Mutations at the interface between a nanobody and a six-bladed beta-propeller

The starting design was a nanobody (VHH) that sat against loops and short helices of its target, a six-bladed beta-propeller from Desulfurobacteriaceae that may be one domain of a larger protein. All structures and effects reported here were predicted computationally and remain unverified by experiment.

Target sequence: MRSFLLLIFTLLAIFKADARAGEIEGNWKFPSDIAVSNGKLYVVDGLNNRIAVYDLYGDHLTDIKSDSPFGIFVHDGVLYVVSQKGKLTIMDETGNVEESLNLRGRPIDVVKLGGKLFITNGKRQTIDIYDLSGNLIKSIGGKGTAPGNFVGVFLESSSKDTLFVVDSVNARIQEFDKNGSFIRSFGKFGIEEGNLFRPKGVAYCGNGKLVVSDAITGSVQLFNIYGGFEDVIAEGLHYPTAVACYKGEVFVLEPLKNRVLTFKVQGVK

Starting nanobody: QLQLVESGGGLVQAGGSMRLSCAASRNVIPEAWGWHRQAPGKQRELVAKIDDDVPLYADSVKGRFTISRDNTKNTVYLQMNSLKVEDTAVYYCAAVQDPSYQLYWGQGTQVTVSS

Backbone model:
């Protein structure tokens, strides 16, 4: 009797303890976005006019000066940083500015996909698509609840083929192709598992996996790329926003607690 | 702590209408409001949300229920029309408020729809 009860208790303890892997703390002011690349965590600390850079053990490596940054995308050692003041700054990993481009409206986030820049615009509730020289190719969306429109357009992520965009107030994630054509949306309205209330972060994590944070339910959930619910990665978080994936771990920003939590998740890259 | 006070529940015949109200106890206007319900033997479900003056509804109530808010009274409403027996449930209001950004719940009000 005692040995059986001890075994059950031990197995339950191991099962319950396997999700959360760690945390990285900083002295930030309501940070807006994160990226993880080449063993480094980038935290967009825009009210302090910087991107704070950490290793994945939590040691602060450096600060990159940036004027009021809000969104970040890191690809092949290049940082793409947008400000809500209408700027895109392209820089190397040491913070040397290679180019600055003017953007319209109130930029929130940036992704490079298919040789183009996809920038979410909070003022117009659009995705603005620029070429790499900074010429506006087109805008898609507009304020609304219909498919392809936004209320509270926010953070974005991409696979190699498609774009995923947070549509926060509409309680959904929307997917677009490289030409800006609407593909689908997902996120059934609700607070139960598989549902969304006020999503704030999305990350494509390879292997057909999407990670979505919900700032109000305090959840981080795993979906397939067709919007099918797969798992709850975390719950009970305090205002989780930006998410990122790196080498089997999911990183979750809690801006009100000045920390990034990490979770080991099967099937993410 | 934010306290939510529901009113307006009771007994109604099928096909009838009812309006629920929920007032918040503080002078700080909630960022978003929701109505949730739990029928006997069923899980609690979110029925309607209003966030940035954008209403969203569960499929089971679309076209019959209307959520609205009055910030001058710090109150949310649920207008329920064309009521069905399957709408019988305890209805809970919920609100999200700075700085905690978590859902706060009312105690619930019973709505009973008789055939």
């Amino acid at each position: 009797m005692r040995s059986f009860l001890l075994l059950i208790f031990t197995l339950l303890a191991i099962f319950k303890a396997d999700a959360r892997a760690g945390e990285i703390e900083g002295n930030w002011k309501f940070p807006s976005d994160i990226a993880v690349s080449n063993g480094k965590l980038y935290v967009v600390d825009g009210l302090n006019n910087r991107i704070a850079v950490y290793d994945l053990y939590g040691d602060h490596l450096t600060d990159i000066k940036s004027d009021s940054p809000f969104g970040i995308f890191v690809h092949d050692g290049v940082l793409y940083v947008v400000s809500q003041k209408g700027k895109l700054t392209i820089m190397d990993e040491t913070g040397n500015v290679e180019e600055s481009l003017n953007l319209r409206g109130r930029p929130i986030d940036v992704v490079k996909l298919g040789g183009k820049l996809f920038i979410t615009n909070g003022k117009r509730q659009t995705i603005d698509i620029y070429d790499l020289s900074g010429n506006l190719i087109k805008s898609i969306g507009g304020k609304g609840t219909a498919p392809g429109n936004f209320v509270g357009v926010f953070l974005e992520s991409s696979s190699k083929d498609t774009l995923f965009v947070v549509d926060s107030v509409n309680a959904r994630i929307q997917e677009f192709d490289k030409n800006g054509s609407f593909i689908r949306s997902f996120g059934k309205f609700g607070i139960e598992e598989g549902n969304l209330f006020r999503p704030k972060g999305v990350a494509y994590c390879g292997n057909g996996k999407l990670v979505v944070s919900d700032a109000i339910t305090g959840s981080v959930q795993l979906f397939n790329i067709y919007g099918g619910f797969e798992d709850v990665i975390a719950e009970g978080l305090h205002y989780p926003t930006a998410v990122a994936c790196y080498k089997g771990e999911v990183f979750v920003l809690e801006p009100l607690k000045n920390r990034v939590l990490t979770f080991k998740v099967q099937g993410v890259k | 702590q934010l306290q939510l006070v529901e009113s307006g529940g009771g007994l109604v015949q099928a096909g009838g209408s009812m309006r629920l109200s929920c007032a918040a106890s503080r002078n700080v206007i909630p960022e978003a409001w929701g109505w949730h319900r739990q029928a006997p033997g069923k899980q609690r479900e979110l029925v309607a949300k209003i966030d940035d003056d954008v209403p969203l509804y569960a499929d089971s109530v679309k076209g019959r229920f209307t959520i609205s808010r009055d910030n001058t009274k710090n109150t949310v409403y649920l207008q329920m029309n064309s009521l069905k027996v399957e709408d019988t449930a305890v209805y809970y209001c919920a609100a999200v408020q700075d700085p905690s950004y978590q859902l706060y719940w009312g105690q619930g009000t019973q709505v009973t729809v008789s055939s």

Residues were numbered sequentially along each chain, without an antibody numbering scheme. In the binder's CDR2, K49 hydrogen-bonded to the backbone of target V169 and F197, while V54 and L56 covered target V151, V169, N170 and F189. Binder E31 and D51 formed salt bridges with target R198. Framework residues H36, L46 and W105 lay against target F189, G190, I191 and F197, and CDR3 reached across to target I216, Y239 and L256. Each mutant was compared with its parent, the best design up to that point.

E31D+L56G+L103D altered a partner of target R198, the leucine on target N170 and F189, and the leucine on target F197 and I216. For this variant, the predicted strength of binding shrank greatly. No reliable pose emerged. Stripping two leucines from largely nonpolar patches was a plausible cause, although the mutations were not separated.

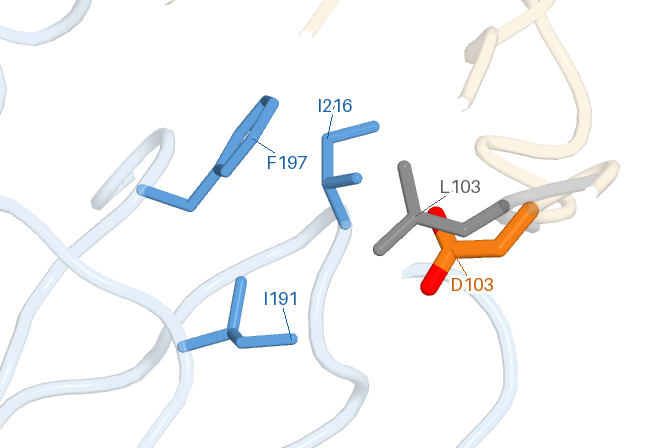
Binder L103D, overlaid on the parent's pose beside target I191, F197 and I216, with the old side chain gray, the new one orange and target residues blue. Only one of the repeated predictions is pictured each time, with dashes for its possible hydrogen bonds; the text follows the consensus of the predictions, so the two can differ.

D51E+L56N+Y101R changed the aspartate that met target V169 and R198, the leucine on target N170 and F189, and the tyrosine on target Y239 and L256. Far weaker binding was computed. The nanobody could not be placed with confidence, and this mutant alone did not reveal which change mattered.

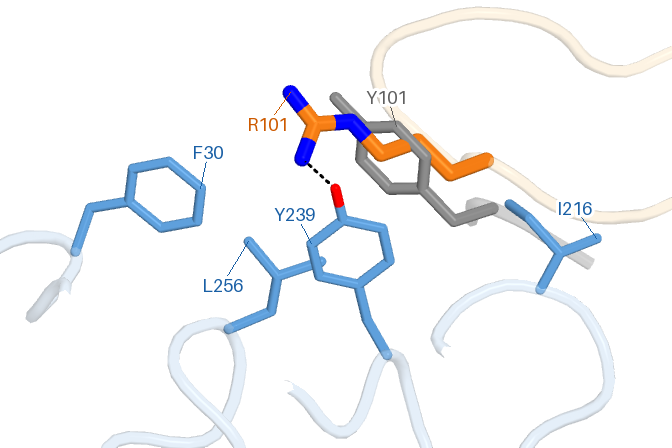
Binder Y101R with target F30, I216, Y239 and L256.

D51E alone lengthened the acidic side chain that touched target V169 and paired with R198. Following this mutation, the modelled complex was less stable. Its geometry was uncertain. Since the charge was preserved, the extra methylene may have fitted poorly among this parent's side chains.

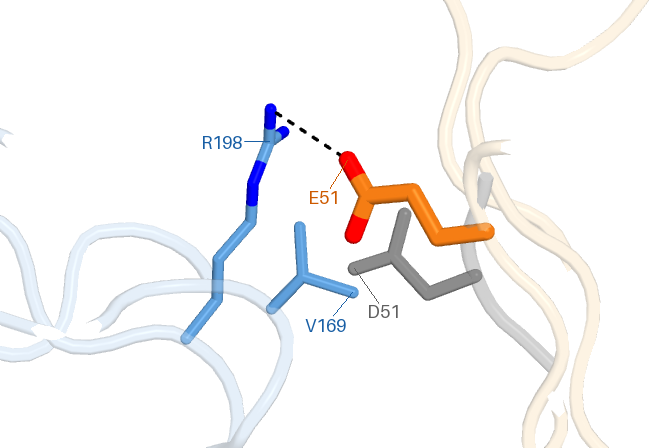
Binder D51E with target V169 and R198.

D51E+L56N combined that change near target R198 with an amide in place of the leucine on target N170 and F189. Predicted binding strength fell steeply, and no dependable pose was found. The loss exceeded that of D51E alone, which pointed to a cost from L56N.

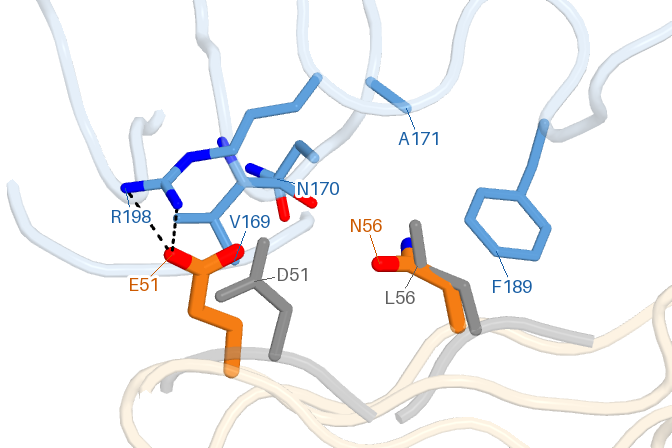
Binder L56N and D51E with target V169, N170, F189 and R198.

L56W+Y57W+Y101V enlarged both the leucine on target N170 and F189 and a tyrosine that only grazed F189, and shortened the residue on target Y239 and L256. Much weaker binding was computed, with no clear binding mode. Adjacent tryptophans may have crowded CDR2, but their effect could not be separated from that of the valine.

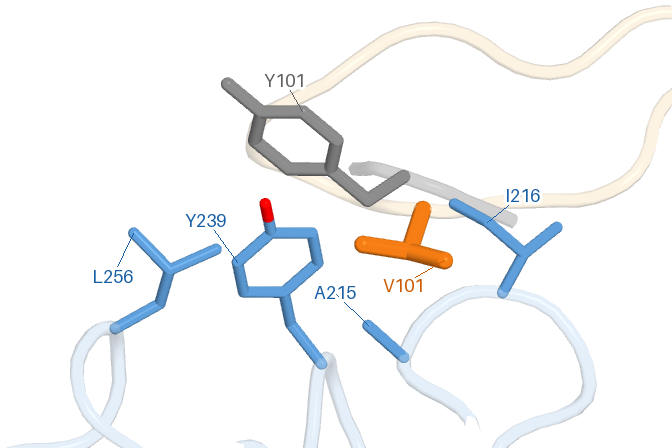
Binder Y101V, overlaid on the parent's pose, with target I216, Y239 and L256.

S100K+Y101M+L103H altered CDR3, where the serine had brushed target H238, the tyrosine had covered Y239 and L256, and the leucine had met F197 and I216. The resulting complex was predicted to be less stable. Binder K100 found no lasting partner, and M101 kept only target Y239. Binder H103 rested on target I216 and hydrogen-bonded to its backbone but lost F197. The new bond perhaps failed to repay the lost nonpolar contact.

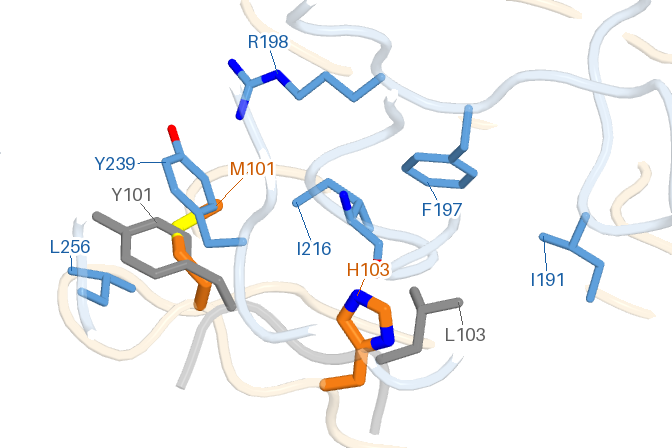
Binder Y101M and L103H with target F197, I216, Y239 and L256.

E31L+K49Q+D52E replaced an acid paired with target R198, the lysine that bonded to the target backbone and lay against F189 and F197, and an aspartate on target V169. For this variant, predicted binding strength dropped sharply, and the pose was unresolved. Glutamine is shorter than lysine and uncharged, so it may have failed to reproduce the backbone bonds, though K49Q was not tested alone.

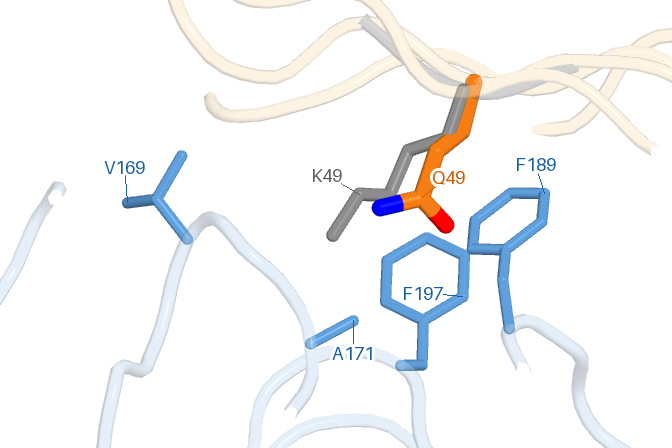
Binder K49Q, overlaid on the parent's pose, with target V169, F189 and F197.

L56M exchanged the leucine on target N170 and F189 for a longer, unbranched nonpolar side chain. The computation gave weaker binding and no trustworthy pose. Hydrophobicity alone therefore seemed insufficient here, and the compact, branched shape of leucine probably mattered too.

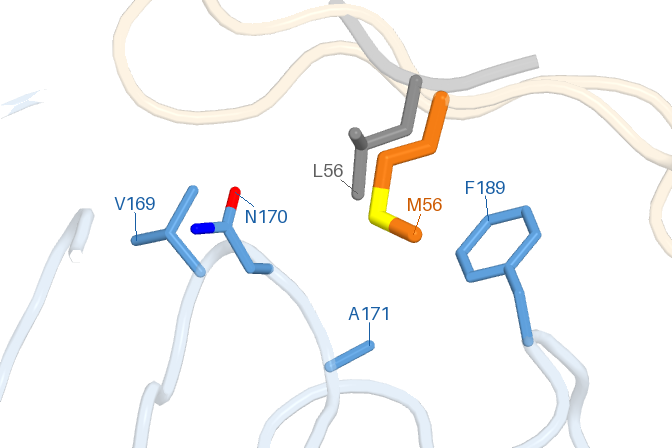
Binder L56M with target V169, N170, A171 and F189.

D51E+Y101R changed the aspartate at target V169 and R198 and the tyrosine on target Y239 and L256. Following these mutations, the modelled complex was less stable. Binder E51 kept both partners, including the salt bridge. Binder R101 still touched target Y239 but lost L256 and brought its positive charge near target R198, where repulsion was likely.

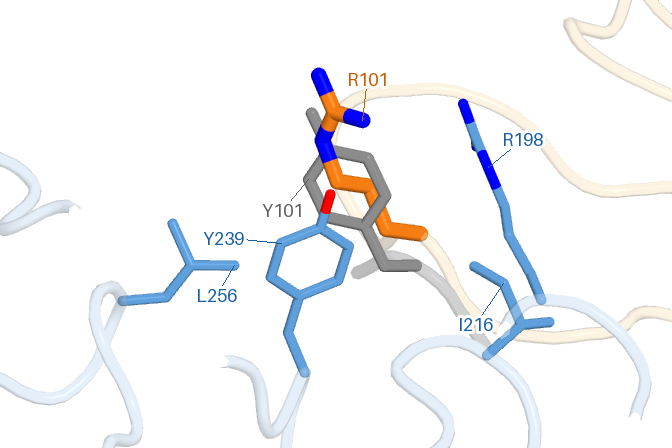
Binder Y101R with target R198, I216, Y239 and L256.

L56N alone put a polar side chain of similar size in place of the leucine on target N170 and F189. The predicted strength of binding declined greatly, and the nanobody had no well-defined placement. An amide was presumably a poor partner for the ring of target F189. This mutation could have accounted for the large losses in both combinations that contained it.

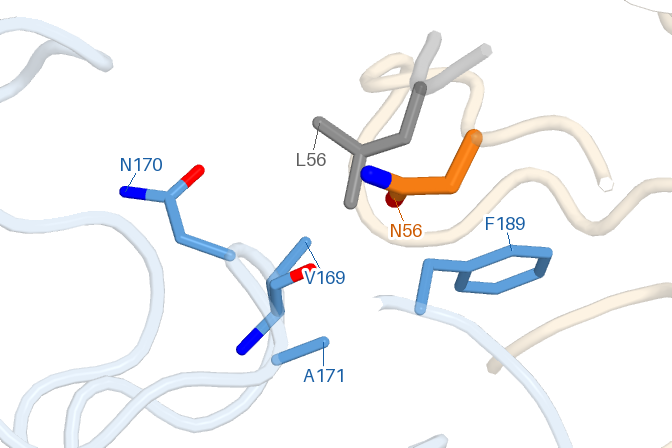
Binder L56N with target V169, N170, A171 and F189.

D51L removed the charge from the residue that touched target V169 and paired with R198. Far weaker binding was computed, without a credible pose. Leucine fared worse than glutamate had, suggesting that the negative charge at this position mattered more than its exact reach.

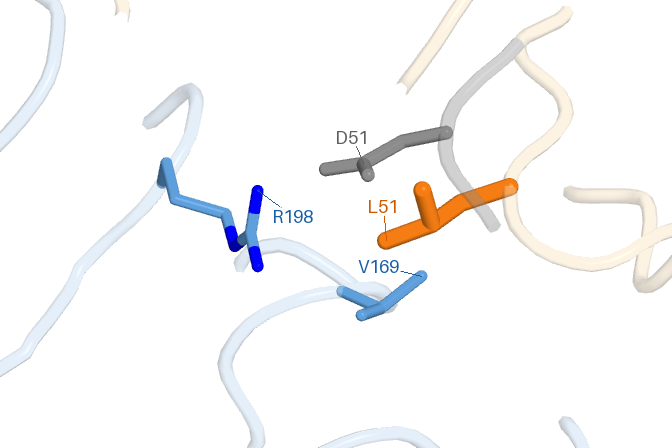
Binder D51L with target V169 and R198.

A32L+D51E+Y101L changed a CDR1 alanine that had no regular partner, the aspartate at target V169 and R198, and the tyrosine on target Y239 and L256. Following these mutations, the complex was predicted to be more stable, and this mutant became the parent. Binder L32 now reached target F197, and E51 lay along target R198 while keeping the salt bridge and the V169 contact. Binder L101 retained target Y239, while framework H36 lost target I191. Added nonpolar contact at target F197 was a plausible source of the gain, but no single mutation could be credited. Because D51E alone had been unfavorable, its effect either depended on the other changes or was outweighed by them.

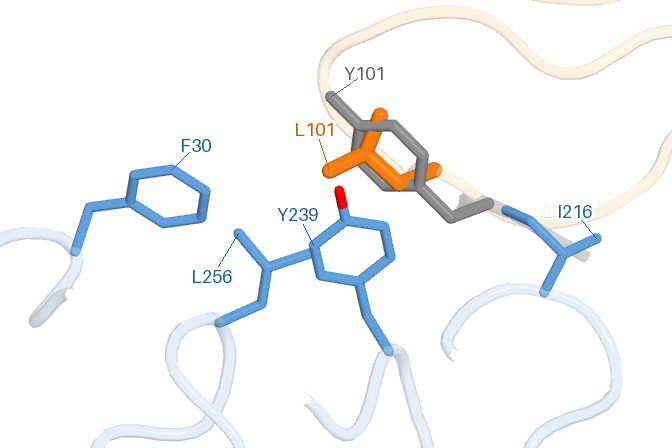
Binder Y101L with target F30, I216, Y239 and L256.

L32N+E51M+V96T replaced the leucine on target F197, the glutamate at target V169 and R198, and a valine on target I216. For this variant, predicted binding strength shrank greatly. The nanobody adopted a different pose, with M51 against target F30, Y239 and L256 and neither N32 nor T96 consistently engaged. Losing the salt bridge while making two nonpolar contacts polar probably undermined the original arrangement.

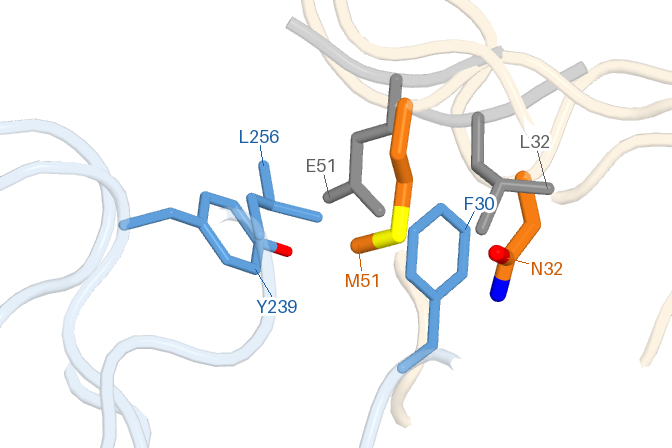
Binder E51M and L32N with target F30, Y239 and L256, with the parent overlaid on the mutant's pose.

E31L alone removed the CDR1 salt bridge to target R198. Tighter binding was computed, and the mutation was carried forward. Binder L31 only skimmed target R198, so its contacts did not explain the gain. With binder E51 already paired to that arginine, a second acid may not have repaid the cost of shedding water. The result also cast suspicion on K49Q or D52E in the earlier triple mutant, although that had a different parent.

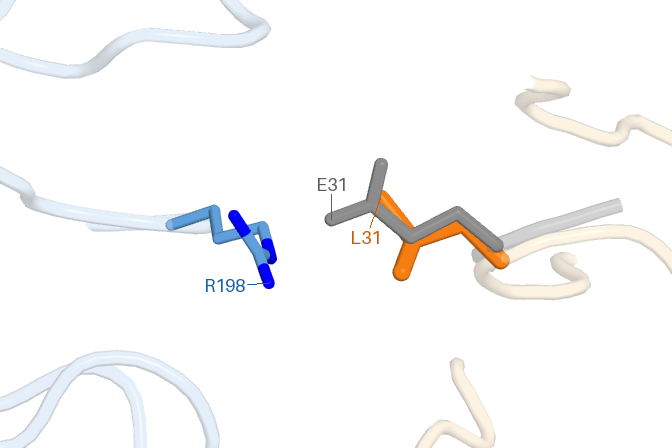
Binder E31L with target R198.

D52M replaced an aspartate that, in this parent, made only glancing contact with target V151 and V169. Following the mutation, the modelled complex was less stable. Binder M52 did settle against target V151, so the contacts offered no explanation for the loss.

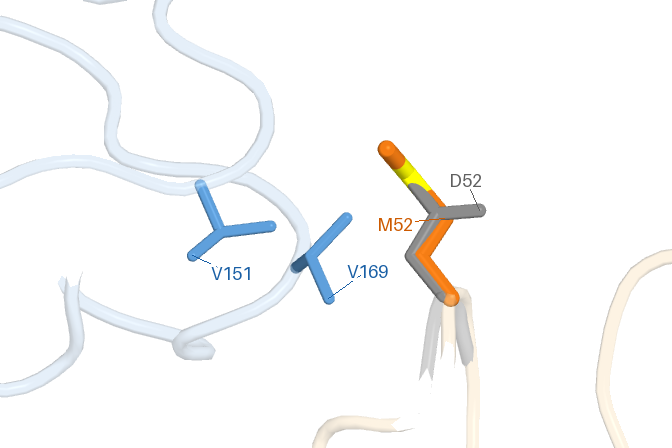
Binder D52M with target V151 and V169.

A58V+L103Q changed an alanine at the fringe of target F189 and a leucine that by now had no persistent contact with the target. For this variant, the predicted strength of binding grew, and both mutations were kept. Binder V58 pressed against target F189, while Q103 just reached target I216. Elsewhere, binder V54 gained target T145, and L101 lost a contact it had made with target L256 in the parent. Fuller coverage of the phenylalanine or a polar residue at a little-engaged position could have helped, but the two were not tested separately.

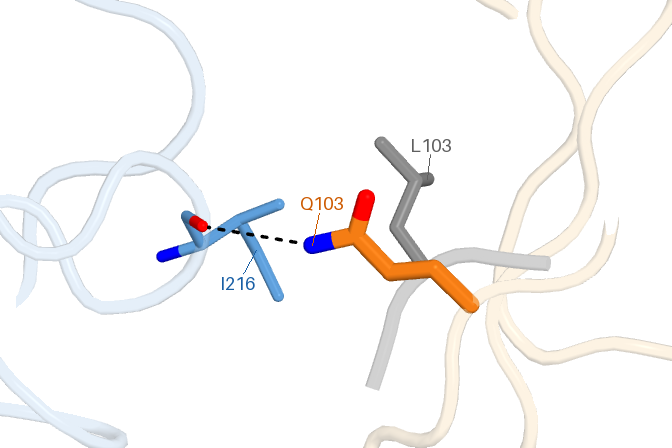
Binder L103Q with target I216.

The best design overall was thus E31L+A32L+D51E+A58V+Y101L+L103Q. It was predicted to bind far more strongly than the starting nanobody, and its interface was modelled with confidence.

Final nanobody: QLQLVESGGGLVQAGGSMRLSCAASRNVIPLLWGWHRQAPGKQRELVAKIEDDVPLYVDSVKGRFTISRDNTKNTVYLQMNSLKVEDTAVYYCAAVQDPSLQQYWGQGTQVTVSS

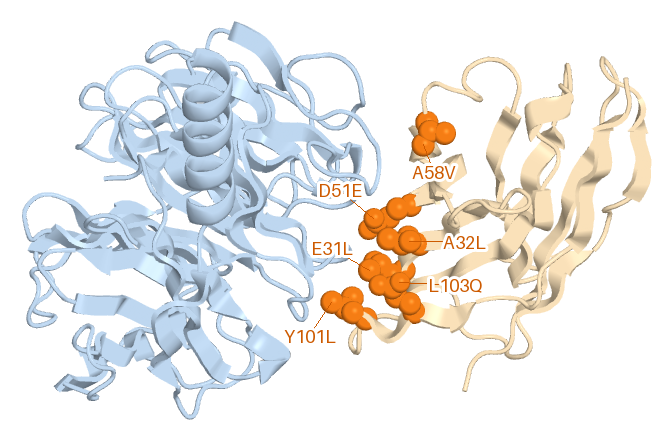
The final complex, with the target pale blue, the binder pale orange and the side chains that differ from the start shown as orange spheres.

Taken together, the predictions favored a binder that covered target F189 and F197 with compact aliphatic side chains, supplied here by L32, L46, L56 and V58. Binder K49 lay against both rings and bonded to the target backbone, and an acid at position 51 paired with target R198. Around this core, binder V54 met target T145, V151 and V169, binder L101 met target I216 and Y239, and binder D59 formed a salt bridge with target K188. Binder positions 46, 54 and 59 were never mutated, so their importance was inferred from contacts alone.

The predictions favored leucine over every alternative tried at binder position 56, and they disfavored removing the charge at 51 or placing methionine at 52. Less directly, combined mutations argued against replacing binder K49 or bringing an arginine near target R198. Binder positions 31 and 103 offered more freedom, accepting leucine and glutamine respectively once the core contacts were in place.